Antibody design against a HicB family protein

The target is a HicB family protein from Solidesulfovibrio magneticus, possibly a single domain of it: MKYKDFIGEFEYDAEAKFFHGRVVNIRDTVTFEGASASELEQALTDSVEDYLEFCRDLGREPDKPFSGKFN

The starting antibody Fv, with heavy and light chains each numbered sequentially, is: VH: EVQLQQSGPELVRPGASMKISCKASGYRFTNFDMNWVKQSHGKNLEWIGLIKDDYGRTSYNQKFKGKATLTVDKSSSTAYMELLSLTSEDSAVYYCARVFLYGPSNLSAIYWGQGTTLTVSS VL: QAVVTQESALTTSPGETVTLTCRSSTGAVADGYVVNWVQEKPDHLFTGLIGGTSNRMPGVPARFSGSLIGDKAALTITGAQTEDEAIYFCALITEDYWVFGGGTKLTVL

Modelled complex:
Amino acid sequence: MKYKDFIGEFEYDAEAKFFHGRVVNIRDTVTFEGASASELEQALTDSVEDYLEFCRDLGREPDKPFSGKFN
Amino acid sequence: EVQLQQSGPELVRPGASMKISCKASGYRFTNFDMNWVKQSHGKNLEWIGLIKDDYGRTSYNQKFKGKATLTVDKSSSTAYMELLSLTSEDSAVYYCARVFLYGPSNLSAIYWGQGTTLTVSS
Amino acid sequence: QAVVTQESALTTSPGETVTLTCRSSTGAVADGYVVNWVQEKPDHLFTGLIGGTSNRMPGVPARFSGSLIGDKAALTITGAQTEDEAIYFCALITEDYWVFGGGTKLTVL
Repeated sequence: MKYKDFIGEFEYDAEAKFFHGRVVNIRDTVTFEGASASELEQALTDSVEDYLEFCRDLGREPDKPFSGKFN
Repeated sequence: EVQLQQSGPELVRPGASMKISCKASGYRFTNFDMNWVKQSHGKNLEWIGLIKDDYGRTSYNQKFKGKATLTVDKSSSTAYMELLSLTSEDSAVYYCARVFLYGPSNLSAIYWGQGTTLTVSS
Repeated sequence: QAVVTQESALTTSPGETVTLTCRSSTGAVADGYVVNWVQEKPDHLFTGLIGGTSNRMPGVPARFSGSLIGDKAALTITGAQTEDEAIYFCALITEDYWVFGGGTKLTVL
């Protein structure tokens, strides 16, 4: 799943009984979690927006998403 | 900006239960943990635990298991801590705190509520 | 569980440079933890100063800096001011657990 060129990947955590996700095309750690696909999409959006706002508040440039293409 | 507004001070009797609220604004509440901290004797800080979401995902300091129960209401952006079976040792100032954590060493921040004073007296 | 140790108290004078330290019983303070520094002023006013070892929070004066010195974290105040009299806590943070140092009371005379 994807938001503003940030690519989120997720997996099911059977012990915790939810999905745990991570943005995979940046070096900073951005995670998101949810119990359904729609919750995961909203959580990705929220986590990316919070990350961007946090960087802005510190006066730091956010990591730019790497394109997902192979060359 | 991130703001955490806690409920006001409480005076309670031993054996009672009480619940502290922490209303969050200035960020998307569903993406970051709400932590709770006890301050005793004017200096000592103890981490009580955290709640990640309204599915009941929590982590507790072992010392506070059975004493504290953490919940969240996403619709009101409010986290709660309930303290059970109160004694005079529970008299302290309690804080909610939000951590932003985006990298192992370089991107972290802690935002604090204003504190809630709990006095347990007979 | 790590035991986090800070100086109990330090005294400095206006204009002096003072360094507060934070160590972990389990080894290098940043090994497995994200280091944060927090200031407490009267009446229970907590403010985050430093996040992630050296990142100064918005609005924090430039005289505050964070670093690592060997296995320890350090908070350095270059040119201390009377308003810097406070208690300073080191917090070691993971996704699932926080642990605090005992706090350093800084007196500026």

All structures here are computed, and every gain, loss or tie in binding is a prediction rather than a measurement.

1. The first candidate makes the replacements heavy F32R and heavy R57W. In the starting baseline, F32 has no lasting contact, while R57 lies against target F18 and forms a salt bridge with E33. The pair is predicted to be neutral, and the baseline stays. R32 gains a salt bridge with target D50, while W57 gives up the one with E33 and rests on A16. Gain and loss may cancel.

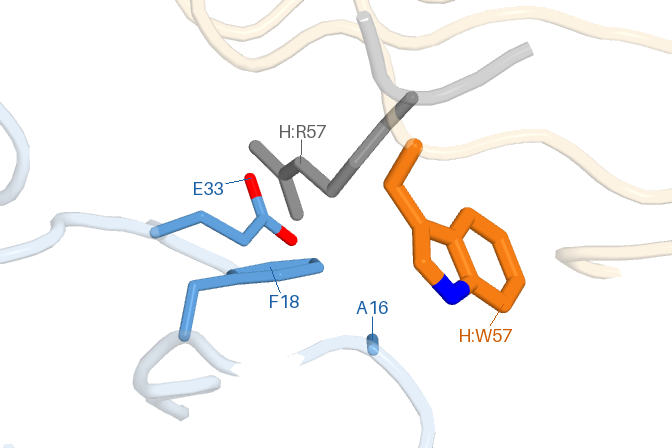
Heavy R57W beside target A16, F18 and E33, with the old side chain gray, the new one orange and target residues blue. In every panel, a dashed line is a polar contact in that particular model; the text follows the consensus of the predictions, so the two can differ.

2. Heavy G103L replaces a CDR-H3 glycine that only grazes target T29. The modelled interface improves greatly, and this becomes the baseline. L103 makes a backbone-to-backbone hydrogen bond with target T29, heavy P104 meets target R27, and heavy S105 gains a backbone hydrogen bond to target D28. Leucine is less flexible than glycine and probably holds the loop in a shape suited to this pairing.

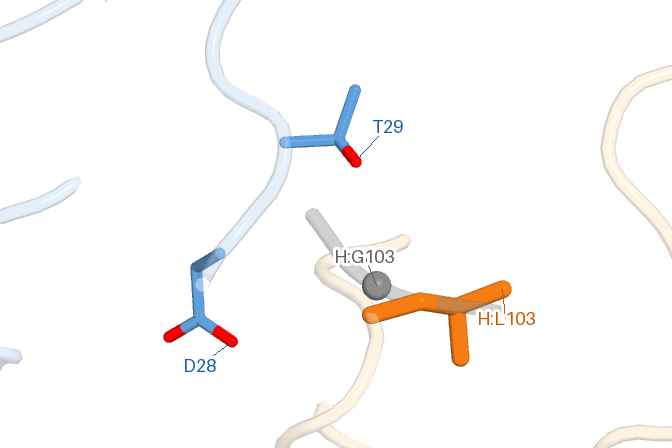
Heavy G103L with target D28 and T29.

3. Heavy Y102L, L107N and S108T accompany light E95D. Y102 nestles against target V30, Y51 and F54, L107 covers F54 and R60, S108 skims F54 and L58, and E95 has no regular partner. The candidate is a far poorer predicted binder and is dropped. It cannot be placed reliably on the target. Losing a ring and a leucine from a largely hydrophobic patch is a plausible cause.

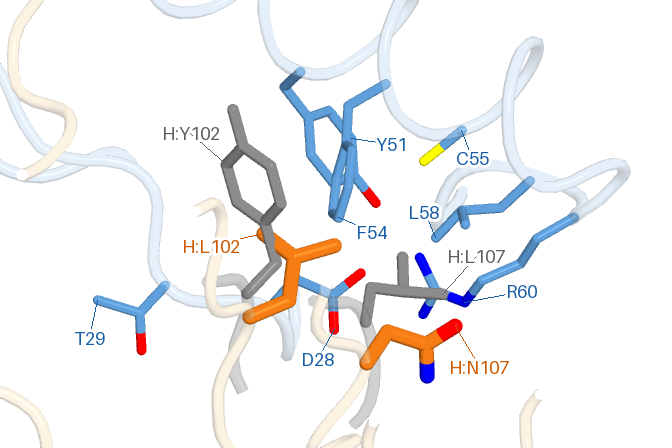
Heavy Y102L and L107N with target D28, T29, Y51, F54, C55, L58 and R60.

4. Heavy L107P alters the leucine on target F54 and R60, and light R56P an arginine that brushes target L58. The result is far inferior by the score, so the baseline holds. No dependable binding arrangement emerges. Proline restricts the backbone and removes its hydrogen-bond donor, so either replacement could distort its loop.

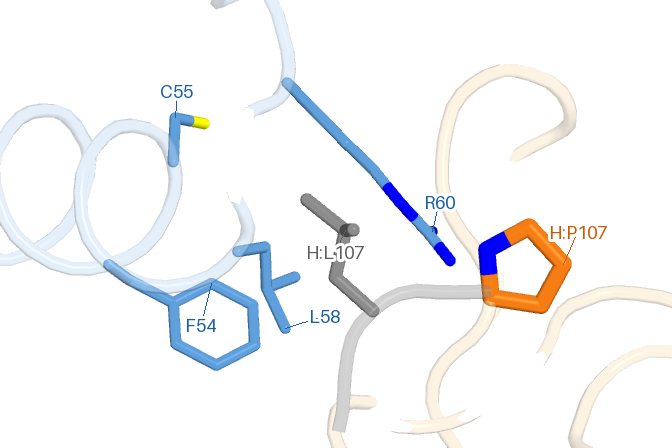
Heavy L107P with target F54, C55, L58 and R60.

5. Heavy P104E and A109G change residues resting, respectively, on target R27 and D28 and on target F54. Together they are predicted to be strongly deleterious and are discarded. E104 hydrogen-bonds to target T29 but brings its negative charge near D28, and G109 scarcely reaches F54. Heavy L103 loses its backbone pairing with T29, and heavy Y102 leaves target V30. Repulsion and a looser loop may both contribute.

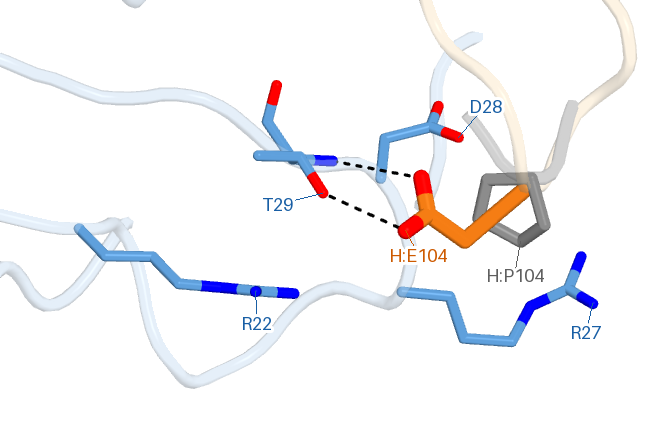
Heavy P104E with target R22, R27, D28 and T29.

6. This candidate combines heavy D53V, Y55V, R57L and F100W. D53 sits near the like charge of target E33. Y55 covers target F18, E33 and G34 and hydrogen-bonds to E39 and the A35 backbone. R57 contacts target F18 and pairs with E33, and F100 touches target F54. The modelled interface deteriorates sharply, and none is kept. V53 has no partner, V55 retains only F18, L57 meets A16 and F18, and W100 stays on F54. Stripping polar bonds from this acidic region probably outweighs any relief of repulsion.

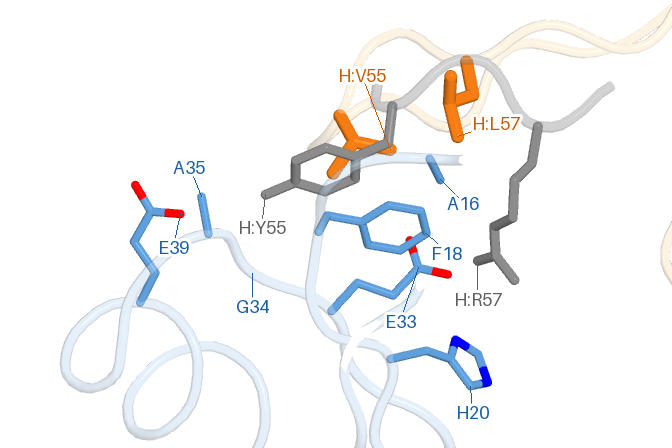
Heavy Y55V and R57L with target A16, F18, H20, E33, G34, A35 and E39.

7. Heavy Y102H alone replaces the ring lying on target V30, Y51 and F54. It gives a much poorer predicted binder and is rejected. The antibody shifts: H102 pairs with the target T31 backbone, touches S47 and hydrogen-bonds to D50, while heavy L103 loses its pairing with target T29. The smaller, more polar ring seems ill suited to the hydrophobic site.

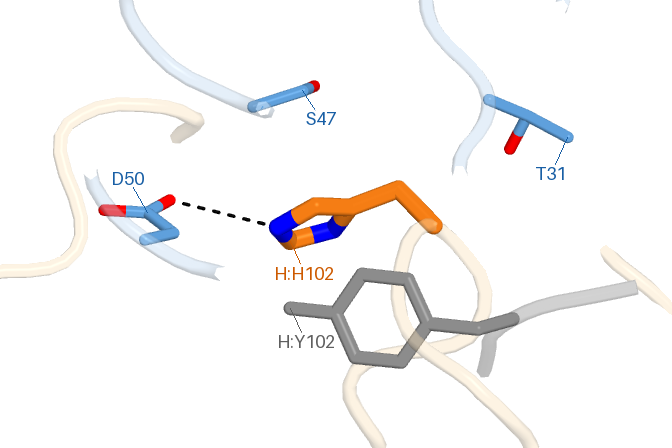
Heavy Y102H with target T31, S47 and D50, the old binder superimposed on the new pose.

8. Heavy R28S and D54Y come next. R28 lies along target D46, E49 and D50, with salt bridges to both aspartates, while D54 has no persistent contact. The candidate is about level by the score, and the baseline stands. S28 touches D46 and hydrogen-bonds to D50 through backbone and side chain, and Y54 just reaches target E33, G34 and E39. These contacts may compensate for the lost salt bridges.

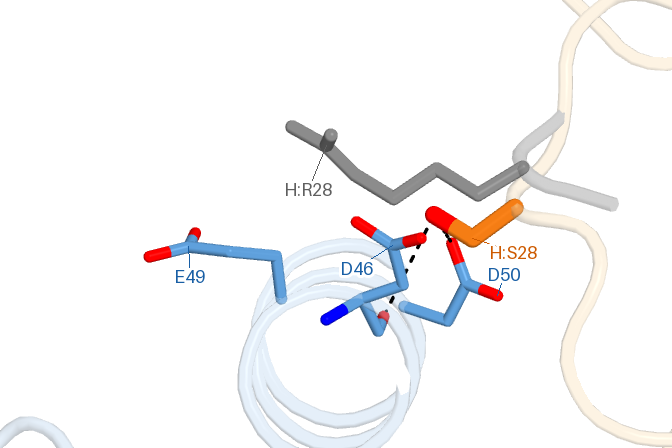
Heavy R28S with target D46, E49 and D50.

9. Heavy Y55D, L103N and S108R are joined by light N55S. Heavy Y55 spans target F18, E33, G34, A35 and E39, L103 pairs with the T29 backbone, and S108 grazes F54 and L58. Light N55 hydrogen-bonds to target R60. The set is predicted to be highly deleterious and is abandoned. The complex has no trustworthy model. An aspartate near target E33 and E39 could be repelled, though no single cause is isolated.

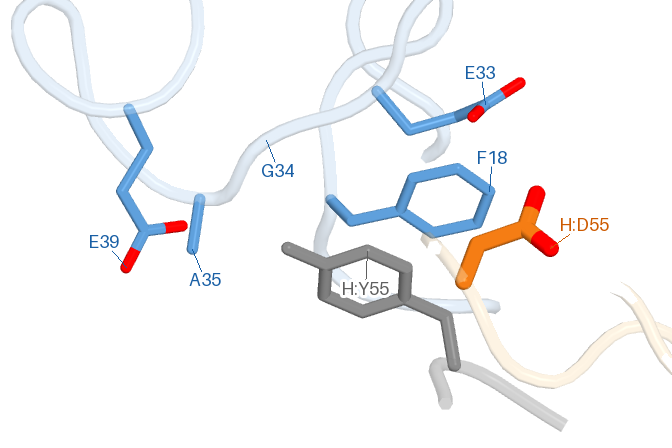
Heavy Y55D with target F18, E33, G34, A35 and E39, the variant superimposed on the earlier pose.

10. Heavy Y102I puts a branched aliphatic side chain where tyrosine meets target V30, Y51 and F54. The modelled interface deteriorates greatly, leaving the baseline in place. I102 keeps Y51 and F54 but trades V30 for D28, and heavy P104 and S105 lose contacts with target D28. Hydrophobicity alone appears insufficient, and the ring's shape may help position the loop.

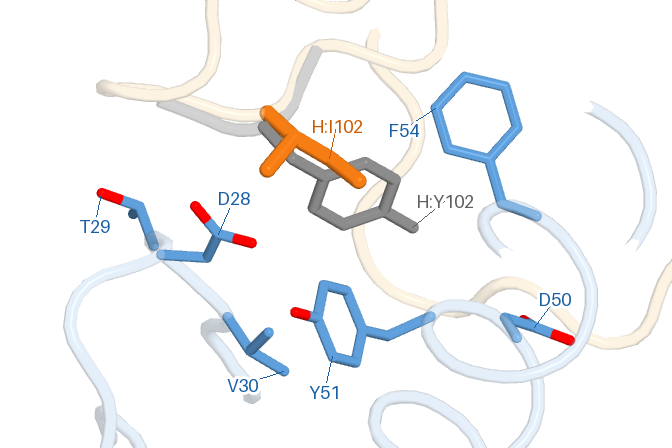
Heavy Y102I with target D28, T29, V30, D50, Y51 and F54.

11. Heavy N31S shortens a residue hydrogen-bonded to target T31, and heavy Y102F removes the hydroxyl from the ring on target V30, Y51 and F54. The candidate is inferior by the score and is not adopted. F102 preserves those contacts, but S31 loses its hold on T31. The cost could come from those hydrogen bonds, the missing hydroxyl or both.

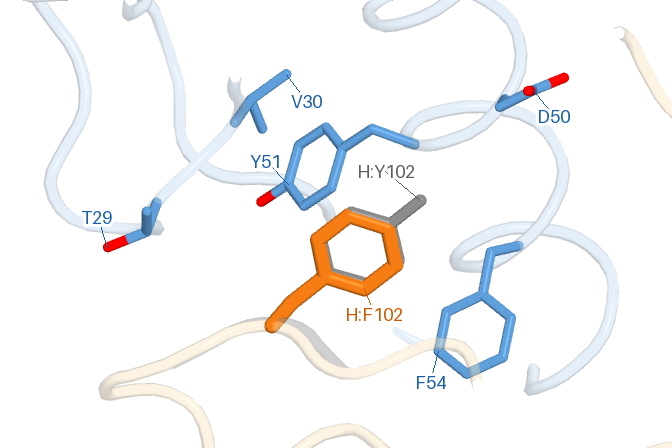
Heavy Y102F with target T29, V30, D50, Y51 and F54.

12. Heavy F100Y, Y102S, S105K and A109G all fall in CDR-H3. F100 and A109 touch target F54, Y102 covers V30, Y51 and F54, and S105 hydrogen-bonds to D28. This is a far poorer predicted binder, and the baseline remains. Its position on the target is uncertain. Serine and glycine probably leave too little hydrophobic surface for target F54.

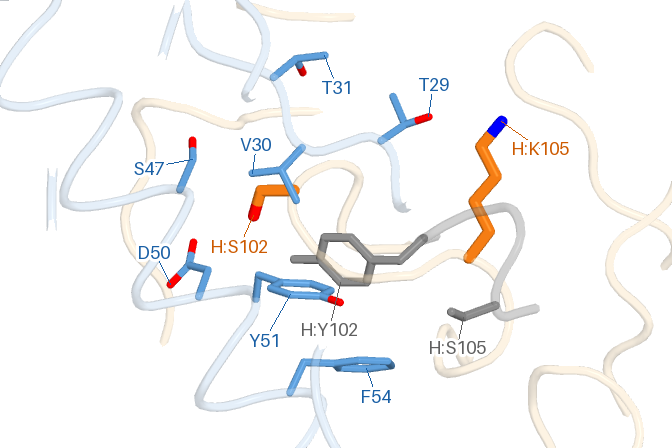
Heavy Y102S and S105K with target T29, V30, T31, S47, D50, Y51 and F54, the variant superimposed on the earlier pose.

13. Heavy R28S and D54Y return with heavy T30K and L101V. R28 forms salt bridges with target D46 and D50, and T30 touches A43 and hydrogen-bonds to D46. Neither D54 nor L101 engages the target consistently. The modelled interface improves, and all four enter the baseline. K30 lies against target D46 and makes a backbone hydrogen bond to D50, while heavy F29 settles onto target D50, E53 and F54. S28 skims target E53, Y54 skims D46, and V101 makes no lasting contact. Since R28S with D54Y was neutral, T30K or L101V probably contributes, perhaps by reseating CDR-H1 along the acidic helix.

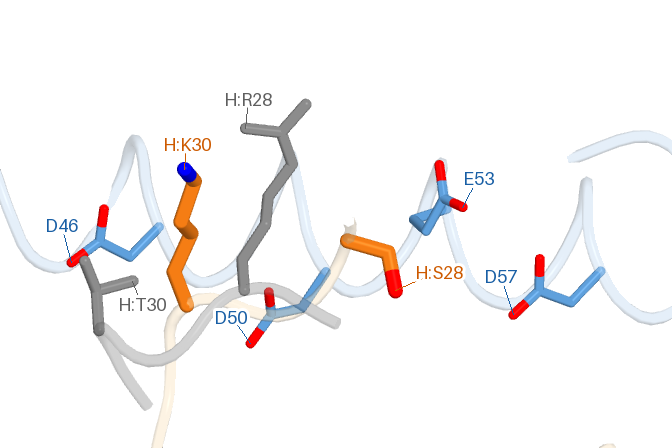
Heavy R28S and T30K with target D46, D50, E53 and D57, the old binder superimposed on the new pose.

14. Heavy Y54R, Y102L and L103I are combined with light N55D. Y54 brushes target D46, Y102 covers V30, Y51 and F54, L103 pairs with the T29 backbone, and light N55 bonds to R60. The candidate is far inferior by the score and is set aside. R54 gains a salt bridge with D46 and I103 keeps the pairing, but L102 loses V30 and light D55 loses R60. Given the earlier isoleucine result, removing the ring is a likely contributor.

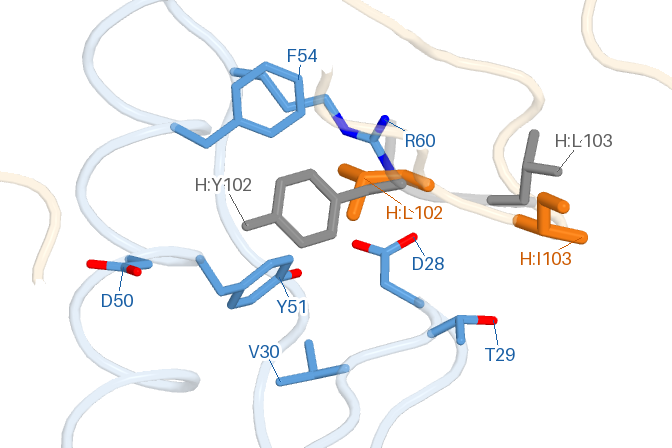
Heavy Y102L and L103I with target D28, T29, V30, D50, Y51, F54 and R60.

15. Heavy S28R restores arginine where serine grazes target E53, and heavy Y102W enlarges the ring on target V30, Y51 and F54. The pair is predicted to be deleterious and is not retained. R28 forms salt bridges with target D50 and E53, but heavy F29 leaves the helix and W102 loses V30. Tryptophan may fit less well than tyrosine, although its effect is not separable here.

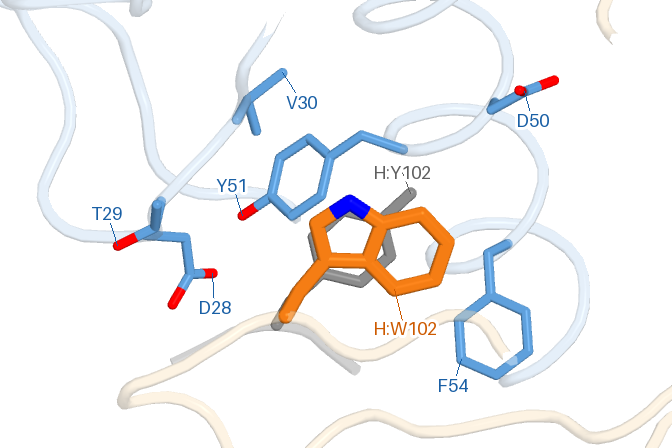
Heavy Y102W with target D28, T29, V30, D50, Y51 and F54.

16. Heavy F29I changes the ring against target D50, E53 and F54, and heavy F100G removes another beside target F54. The modelled interface deteriorates severely, so the baseline is unchanged. No convincing complex is obtained. Lost cover over F54 and a more flexible CDR-H3 are both plausible reasons.

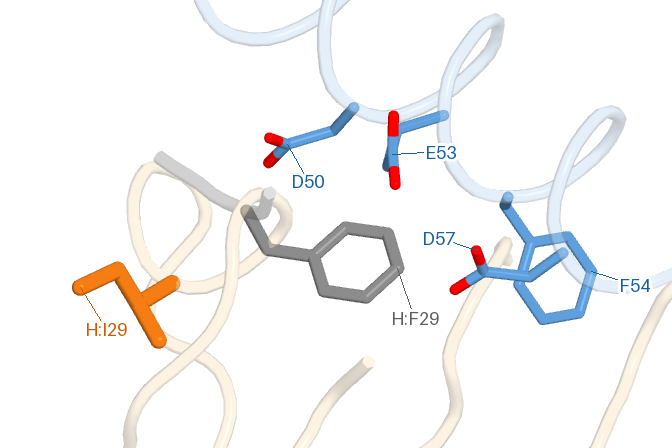
Heavy F29I with target D50, E53, F54 and D57, the variant superimposed on the earlier pose.

17. Heavy D53A and light W98M replace residues with no sustained target contact. The candidate is a better predicted binder and becomes the baseline. Neither new residue engages the target, but heavy S28 now hydrogen-bonds to target D50, heavy K30 forms a salt bridge with target E39, and heavy F29 leaves the helix. Removing a negative charge may help against this acidic surface, but the contacts offer no direct explanation.

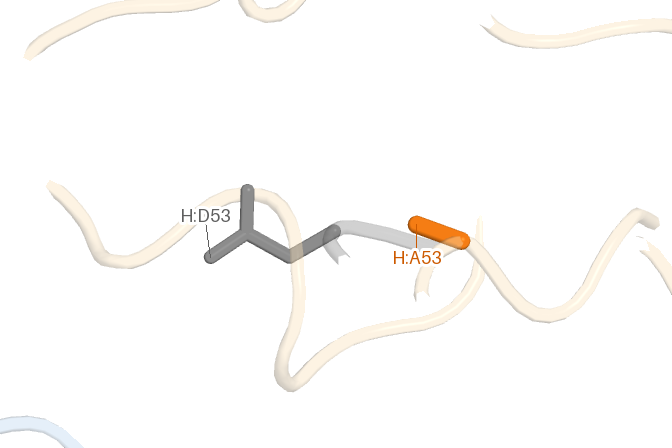
Heavy D53A, with no target residue near enough to be drawn.

Candidate 17 is the best overall, a far better predicted binder than the start, with a confidently modelled interface. It carries heavy R28S, T30K, D53A, D54Y, L101V and G103L, plus light W98M: VH: EVQLQQSGPELVRPGASMKISCKASGYSFKNFDMNWVKQSHGKNLEWIGLIKAYYGRTSYNQKFKGKATLTVDKSSSTAYMELLSLTSEDSAVYYCARVFVYLPSNLSAIYWGQGTTLTVSS VL: QAVVTQESALTTSPGETVTLTCRSSTGAVADGYVVNWVQEKPDHLFTGLIGGTSNRMPGVPARFSGSLIGDKAALTITGAQTEDEAIYFCALITEDYMVFGGGTKLTVL

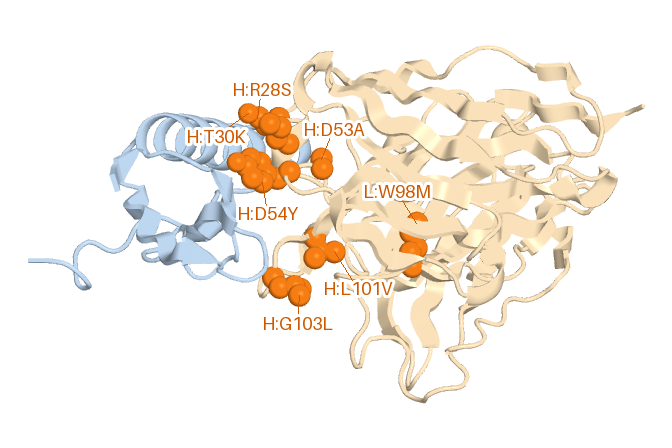
The whole final complex, with the target pale blue, the binder pale orange and side chains differing from the start as orange spheres.

The predictions favor a hydrophobic CDR-H3 over target V30, Y51 and F54. Tyrosine is preferred at heavy 102, where every candidate with another residue fared worse. Heavy F100, L107 and A109 and light M57 add nonpolar cover for target F54. Along target R27 to T29, the models favor leucine over glycine at heavy 103 for backbone pairing, followed by P104 and a hydrogen-bonding S105.

The acidic surface is predicted to suit hydrogen-bond donors and a well-placed positive charge. In the final model, heavy S28 bonds to target D50 and heavy K30 pairs with target E39. Heavy Y54 takes over the target E33, G34, A35 and E39 contacts once made by heavy Y55, and both tyrosines touch target F18.

The predictions argue against replacing heavy Y102 and, less certainly because these replacements came in groups, against acidic residues at heavy 55 or 104, proline at heavy 107 and glycine at heavy 100 or 109. A new salt bridge does not by itself ensure better predicted binding.